Shaping a minibinder against a C-type lectin domain

The site on this C-type lectin domain-containing protein posed a problem of mixed chemistry. Aromatic and aliphatic side chains lay close to charged ones and to a polar loop, so a binder had to exclude water from some groups while offering hydrogen bonds or opposite charges to others.

The target sequence was: IVLLSIVTALHSVSNKNIYYDCPRDWIGVGSKCFYFSEKVENWTSSQTFCMAQGVQLARFDSPEELEFLERYKGKHDHWIGLHRKSSEHHWMWTDGTEYNNLTSPRGEGECAYLSGRDVSSGRNYTHRRWICSKPNSFTASV

The starting design, a helical minibinder of 64 residues, was: QSSLNLEDLELKEMQKEFLKQLKKFQKFYEDLKEEGGSEEEMKMFFKAFEQFMKKYFKKMKENQ

Folding the sequences together gives this model.
């Protein structure tokens, strides 16, 4: 029933042959691809992992993207690409752009992570799973 | 007598990852229905799920 419901809903989606080419084991969401780790690392090592693949720790640009990440990640905390020098500084994305404060990360930490249905913060050296993101290339297959 | 080959191992790992991700999509959908997800959340879910299924079926065809 649940699987049939998903298939039925899939048939109601646009039939446009637009295909985003996300790597294996990455999840395509809108115009982005996301990788959800199963291993845990500190924030810096997580960012290093993402950068080694030419991408960054995850960013989101809308409430809908954030909600997707929260629902899809499940119960484990995941590092994302928001960081700050101290609790008295504004949040910045790893690409150097300022966070628009869609939701304010909780806590006094310098690195943000997704926890439950919230965005929270912790110290760089604590270990959590992580999410990488990259822009999806628009490809019209015709 | 065939031995375990690389293609069989790759297929097994692909199927294992597919089932894991499918379970995450299934839970996601159940939560959306229970909590009443927004129209934008529903659109994002279905578009992501479509891409996920298309990717899996493309990989399955490459292994035939």
């Amino acid at each position: 029933i649940v699987l049939l419901s998903i298939v039925t809903a899939l048939h109601s989606v646009s039939n446009k042959n637009i295909y985003y080419d996300c790597p294996r084991d990455w999840i395509g969401v809108g115009s982005k691809c996301f990788y959800f780790s199963e291993k845990v690392e500190n924030w810096t090592s997580s960012q290093t992992f993402c950068m080694a693949q030419g991408v960054q720790l995850a960013r989101f640009d809308s409430p809908e993207e954030l909600e997707f990440l929260e629902r899809y990640k499940g119960k484990h905390d995941h590092w994302i690409g928001l960081h700050r020098k101290s609790s008295e500084h504004h949040w910045m994305w790893t690409d150097g752009t300022e966070y628009n404060n869609l939701t304010s990360p909780r806590g006094e930490g310098e690195c943000a992570y997704l926890s439950g249905r919230d965005v929270s913060s912790g110290r760089n050296y604590t270990h959590r799973r992580w999410i990488c993101s990259k822009p999806n290339s628009f490809t019209a297959s015709v | 007598q065939s031995s375990l080959n690389l293609e069989d191992l790759e297929l097994k790992e692909m199927q294992k990852e597919f089932l894991k991700q499918l379970k995450k999509f299934q839970k996601f959908y159940e939560d959306l229905k229970e909590e009443g997800g927004s129209e934008e959340e529903m659109k994002m879910f279905f578009k992501a799920f479509e891409q996920f299924m298309k990717k899996y079926f493309k990989k399955m065809k490459e292994n035939q």

All structures and binding outcomes described here were computed by a prediction model, and none was measured. Each trial altered the template, meaning the best design up to that point. Target residues are identified as such, and all others belong to the binder.

In trial 1, with the starting design as the baseline, K55Q raised predicted affinity. K55, on the second helix, had hydrogen-bonded to the backbone of target P23 and W26. Glutamine kept those bonds and also rested against target C22, while elsewhere Q21 met target D25 and F52 met target I27. A neutral amide may have suited this loop because it can bond to backbone without the cost of stripping water from a charge. K55Q was carried forward.

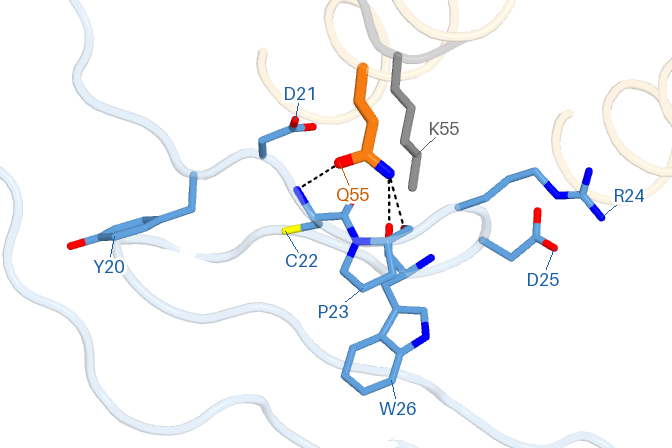
K55Q is shown beside target C22, P23 and W26, with the old side chain gray, the new one orange and target residues blue. Dashes in these pictures mark polar contacts in a single prediction; some don't hold up in repeat predictions, and the text doesn't count them.

After F28Y/Q55R in trial 2, the binder was predicted to hold the target more loosely than the template did. On the first helix, tyrosine kept the contacts of F28 with target F68, R71 and Y72. Arginine added a hydrogen bond to the backbone of target C22, but F52 lost target I27. The extra bond was evidently not enough. Restoring a charge at position 55 may have been costly, though the tyrosine hydroxyl could also have been responsible. Neither change was kept.

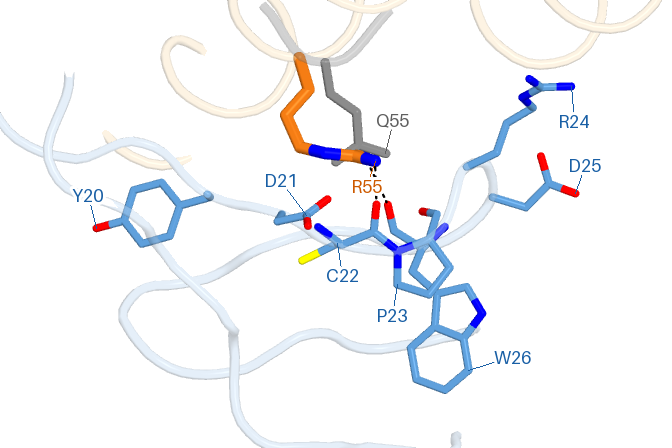
Q55R is shown with the target segment from Y20 to W26.

The verdict on K24L in trial 3 was that it strongly destabilized predicted binding, and it was dropped. K24, on the first helix, had lain against target Y72, whereas the variant could not be placed reliably on the target. Leucine is shorter, branched and uncharged, so lysine's reach or its charged tip may have mattered.

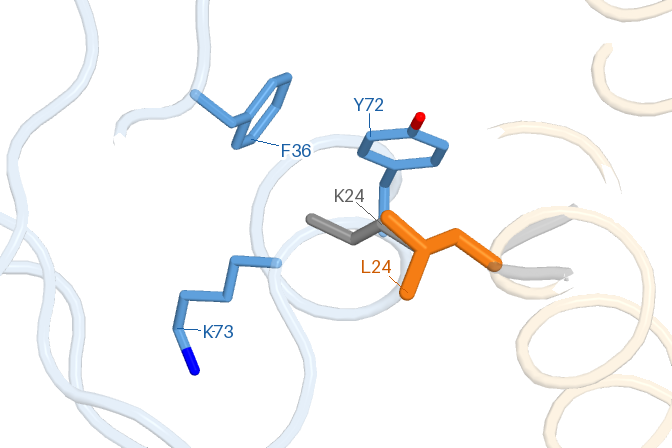
K24L, laid onto the earlier design's pose, is shown near target F36, Y72 and K73.

In trial 4, M14D/K24M lowered predicted affinity far below the template's and was rejected. M14, on the first helix, had touched target R24, and K24 had touched target Y72. No dependable pose remained. Methionine is unbranched like lysine, which hinted that flexibility alone was insufficient at position 24, but the accompanying aspartate clouded that reading.

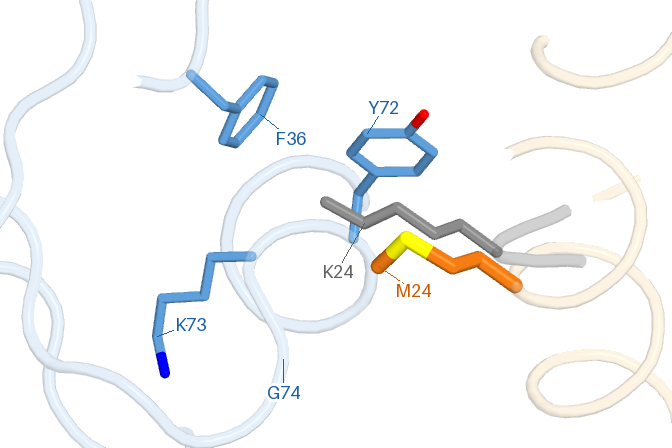
K24M is shown near target F36, Y72, K73 and G74.

After F25W/K59M in trial 5, the modelled hold on the target was much looser, and the template stood. F25 had nestled against target I27 and Y72, while K59, late in the second helix, had formed a salt bridge with target D21. The variant's placement was uncertain. The larger ring may have been crowded, and methionine could not form the salt bridge, but the two effects were not separated.

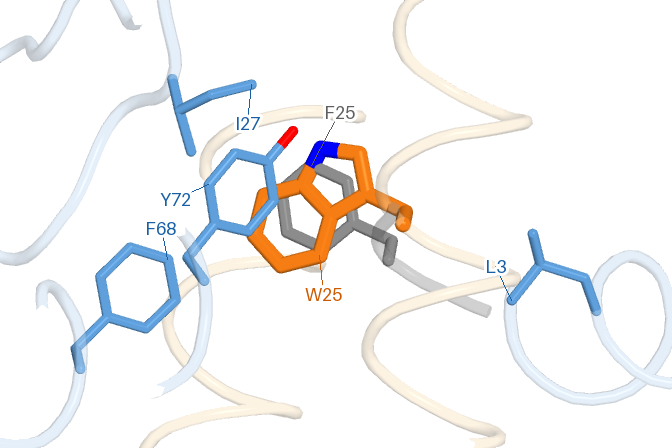
F25W is shown among target L3, I27, F68 and Y72.

Trial 6 introduced F28W/E41Q, which was destabilizing for predicted binding and was not retained. Tryptophan touched target F68 and R71 but lost target Y72. E41, on the second helix, had paired with target R71 while sitting near the like charge of target E67. Glutamine replaced that repulsion with a hydrogen bond but gave up the salt bridge. Although Q51 gained contacts, L32 parted from target R71 and M44 from target F68, suggesting a poorer fit along this target helix.

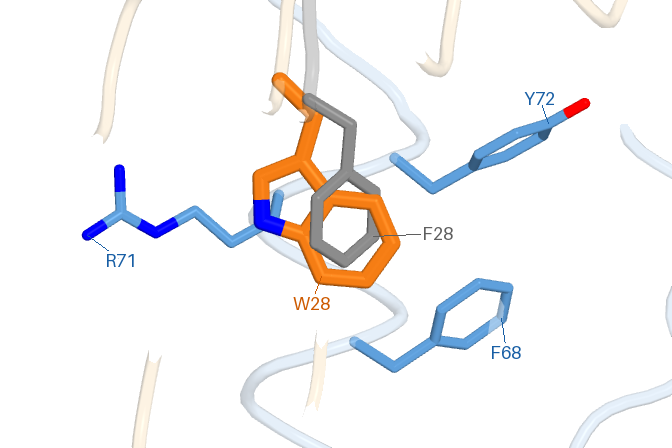
F28W is shown with target F68, R71 and Y72.

In trial 7, Y29M sharply lowered predicted affinity relative to the template and was discarded. Y29, on the first helix, had leaned on target V2 and I6, while methionine found no consistent partner. The broad, rigid ring may have supported the target's hydrophobic N-terminal segment in a way that a flexible chain could not.

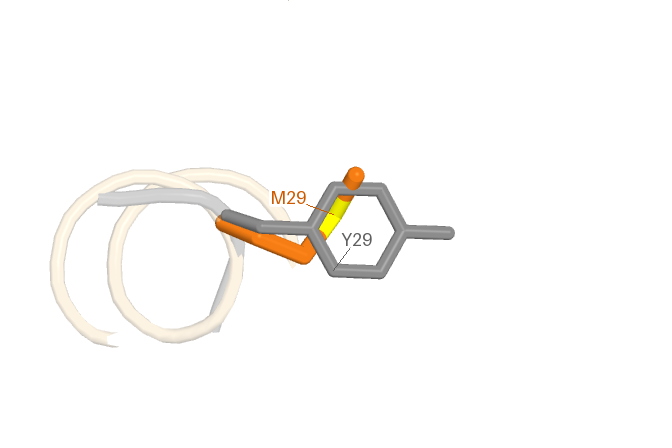
Y29M is shown with the old binder laid onto the new pose and no target residue near enough to draw.

After F49E in trial 8, the binder was expected to hold on more loosely than the template, so F49 stayed. Its ring, on the second helix, had covered target I6 and L10, whereas glutamate only grazed target V2 and I6. These hydrocarbon side chains offer a carboxylate nothing to replace its water, which probably explained the loss.

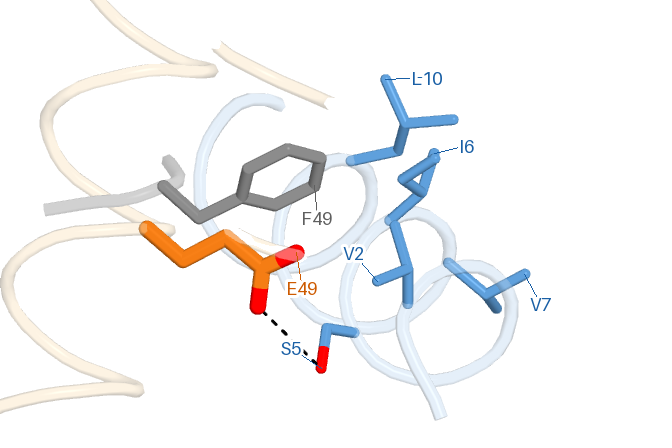
F49E is shown near target V2, I6, V7 and L10.

The verdict on E40K in trial 9 was stabilizing for predicted binding. E40, on the second helix, had made no lasting target contact. Lysine lay against target E64 and formed a salt bridge with it, although the bridge between E10 and target R24 disappeared. Reversing the charge apparently gave an idle position a partner on an acidic part of the target. E40K joined K55Q in the template.

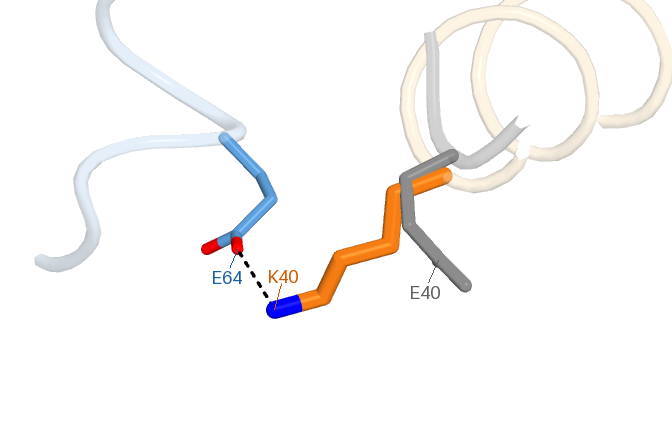
E40K is shown with target E64.

In trial 10, against this new baseline, A48L greatly lowered predicted affinity and was rejected. The methyl group of A48, on the second helix, had already reached target F68, and the leucine variant had no trustworthy pose. A likely reading was that the surfaces approached too closely here to admit a larger side chain.

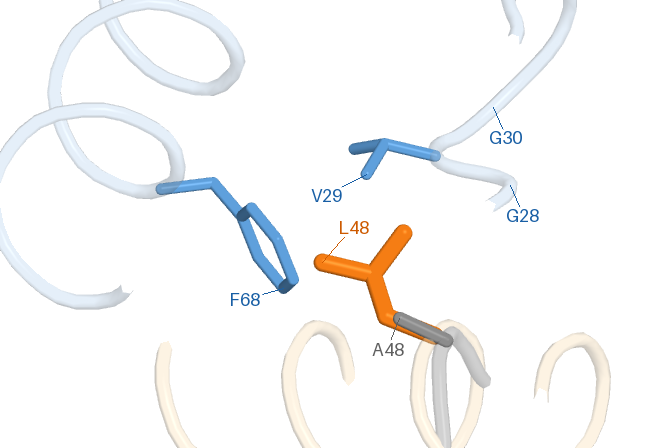
A48L, laid onto the earlier design's pose, is shown near target G28, V29, G30 and F68.

After Q21H/M44L in trial 11, the binder was predicted to hold on more tightly than the template did. Histidine, on the first helix, kept glutamine's bond to the backbone of target D25 and its contact with target I27, and added hydrogen bonds to the side chains of target D25 and Y72. Leucine, on the second helix, met target V29, E64 and F68 just as methionine had. E10 and E17 gained salt bridges to target R24, and K20 switched from target E38 to target D25. Histidine's two ring nitrogens offered a plausible way to link the target's loop and helix, but neither change was tested alone. Both entered the template.

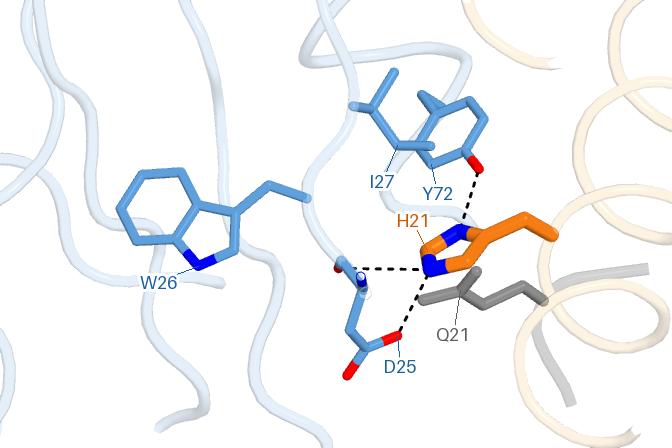
Q21H is shown with target D25, W26, I27 and Y72.

Trial 12 introduced F45R/M53L, which was strongly destabilizing for predicted binding and was dropped. On the second helix, F45 had only brushed target F68, and M53 had rested on target V7. The variant yielded no reliable complex, and those modest contacts did not readily explain so large a loss. F45 may also have supported the binder's own fold.

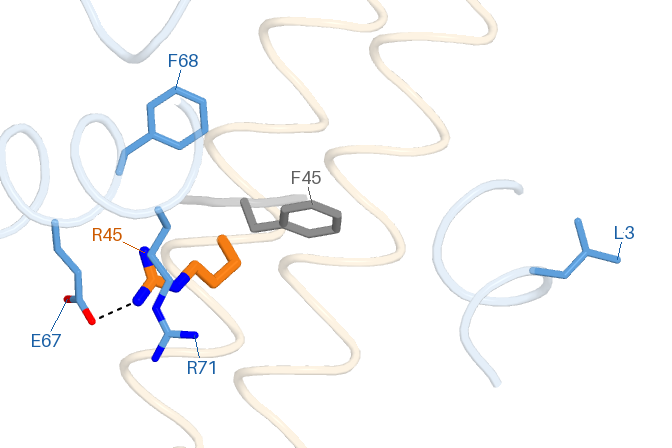
F45R is shown near target L3, E67, F68 and R71.

In trial 13, K24R kept predicted affinity near baseline and was not adopted. In this template, K24 both lay against target Y72 and hydrogen-bonded to its backbone. Arginine kept the packing, lost the bond and approached the like charge of target R129. Set beside the leucine result, this suggested that a long, positive side chain mattered more than that particular bond.

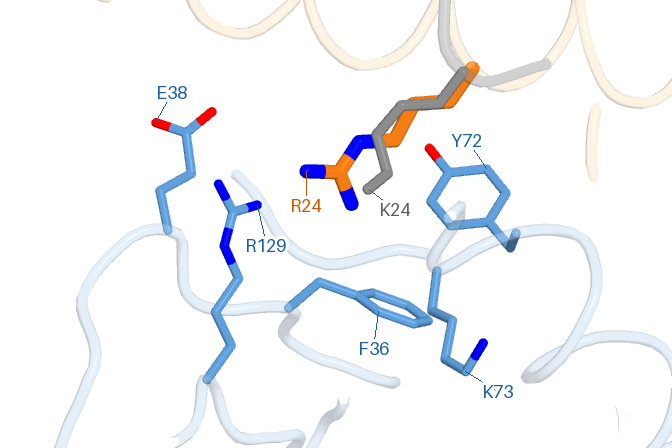
K24R is shown near target E38, Y72 and R129.

After F28I in trial 14, the modelled hold was about as tight as the template's, and F28 stayed. Isoleucine still met target R71 and Y72 but not target F68. K40 lost its salt bridge and L44 lost target F68, while K20 paired with target E38 and A48 reached target V29. An aromatic ring therefore seemed dispensable at position 28.

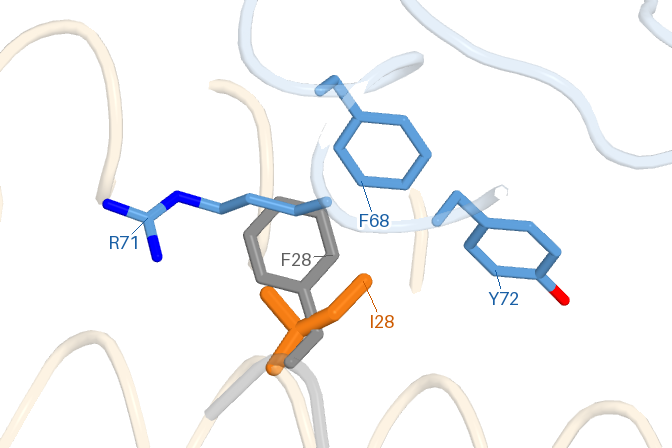
F28I is shown with target F68, R71 and Y72.

The verdict on Q55N in trial 15 was neutral for predicted binding, leaving the template unchanged. Both amides touched target C22 and hydrogen-bonded to its backbone. The shorter one could apparently do the same job, consistent with a preference for a neutral polar group at this loop.

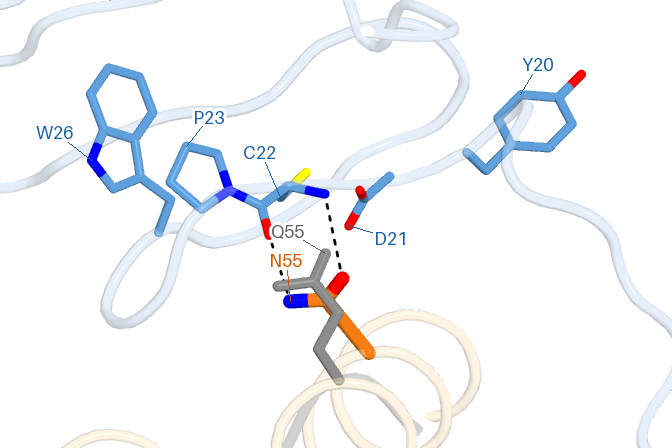
Q55N is shown beside target C22, P23 and W26.

In trial 16, M14L/K24R left predicted affinity at about baseline and was not kept. Leucine took over methionine's contact with target R24. Arginine again lay on target Y72 near target R129, this time also forming a salt bridge with target E38. Y56 gained a bond to the backbone of target D25, while F52 lost target I27. The new polar contacts brought no evident net benefit.

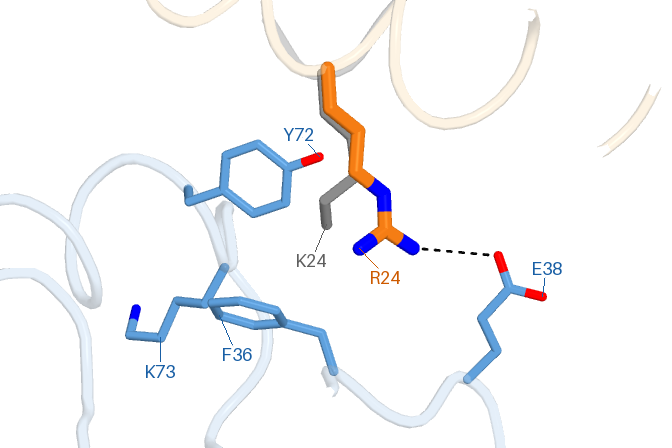
K24R is shown with target F36, E38, Y72 and K73.

After Q26E in trial 17, the binder was expected to hold on about as tightly as the template, which stayed in place. Q26, on the first helix, had only skimmed target L3, and glutamate had no regular partner. The added charge could probably remain in water at little cost.

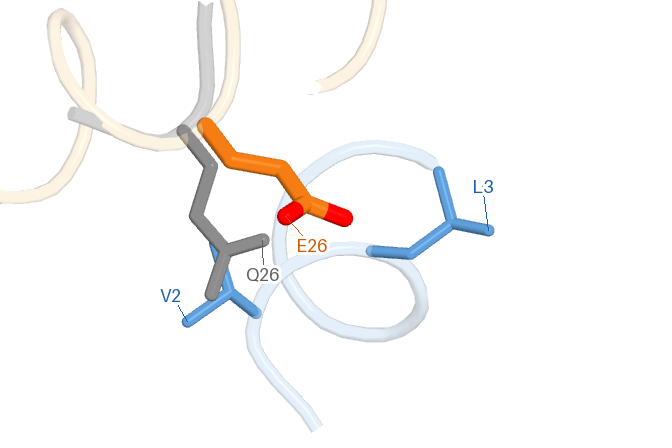
Q26E is shown near target V2 and L3.

Trial 18 combined K24R/F28I, which was neutral for predicted binding and was not carried forward. Arginine again kept target Y72 without the backbone bond, and isoleucine this time reached target F68 as well as target R71 and Y72. As with F28I alone, K40 lost its salt bridge. Two individually tolerated changes remained tolerated together.

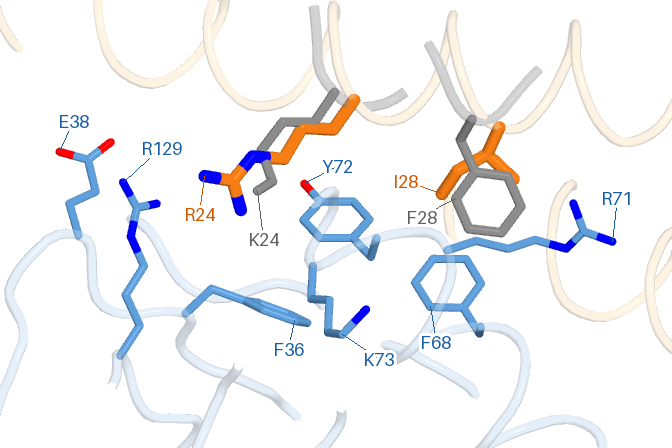
K24R/F28I is shown with target E38, F68, R71, Y72 and R129.

In trial 19, Q51Y kept predicted affinity near the template's and was not adopted. Q51, on the second helix, had touched target Y20 and G28. Tyrosine kept only target Y20, and F52 lost target I27, so the larger ring appeared to find no useful extra surface.

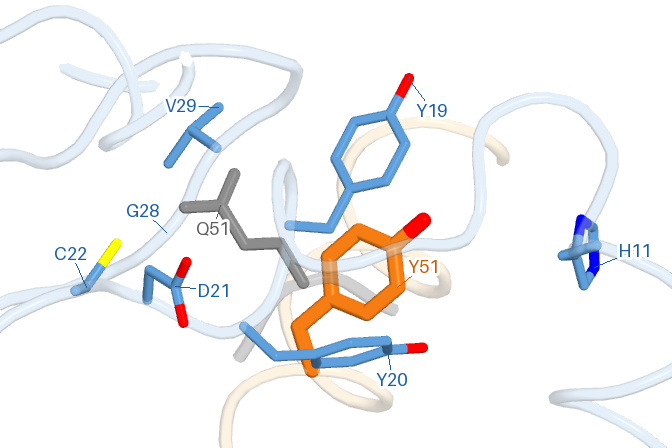
Q51Y is shown near target Y19, Y20, G28 and V29.

The best design overall carried Q21H/E40K/M44L/K55Q. It was predicted to bind far better than the starting design, with a confidently modelled interface.

Its sequence was: QSSLNLEDLELKEMQKEFLKHLKKFQKFYEDLKEEGGSEKEMKLFFKAFEQFMKQYFKKMKENQ

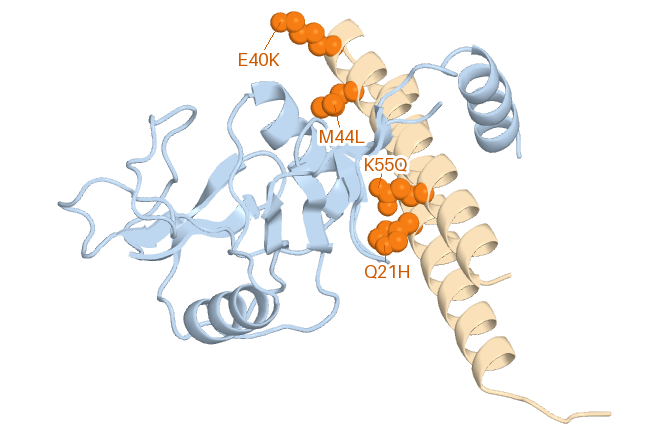
The whole final complex is shown with the target pale blue, the binder pale orange and the side chains that differ from the start as orange spheres.

The predictions favored a closely fitted hydrophobic center, with F25, F28, L44, A48 and F52 covering target I27, V29, F68 and Y72. Position 48 did better small, and position 28 accepted either phenylalanine or isoleucine. Near the target's N-terminal helix, they favored phenylalanine at 49 and tyrosine at 29, although Y29 was not among the final contacts. Around the center, they favored a neutral amide at 55, a long positive side chain at 24, lysine at 40 facing target E64, and hydrogen-bonding histidine at 21 in company with leucine at 44. Positions 26 and 51 tolerated the changes tried.

The predictions argued against extra bulk at 48, an acid at 49, leucine at 24 and methionine at 29. They also disfavored F25W/K59M, F45R/M53L, M14D/K24M, F28Y/Q55R and F28W/E41Q, with the caution that each was judged only as a pair.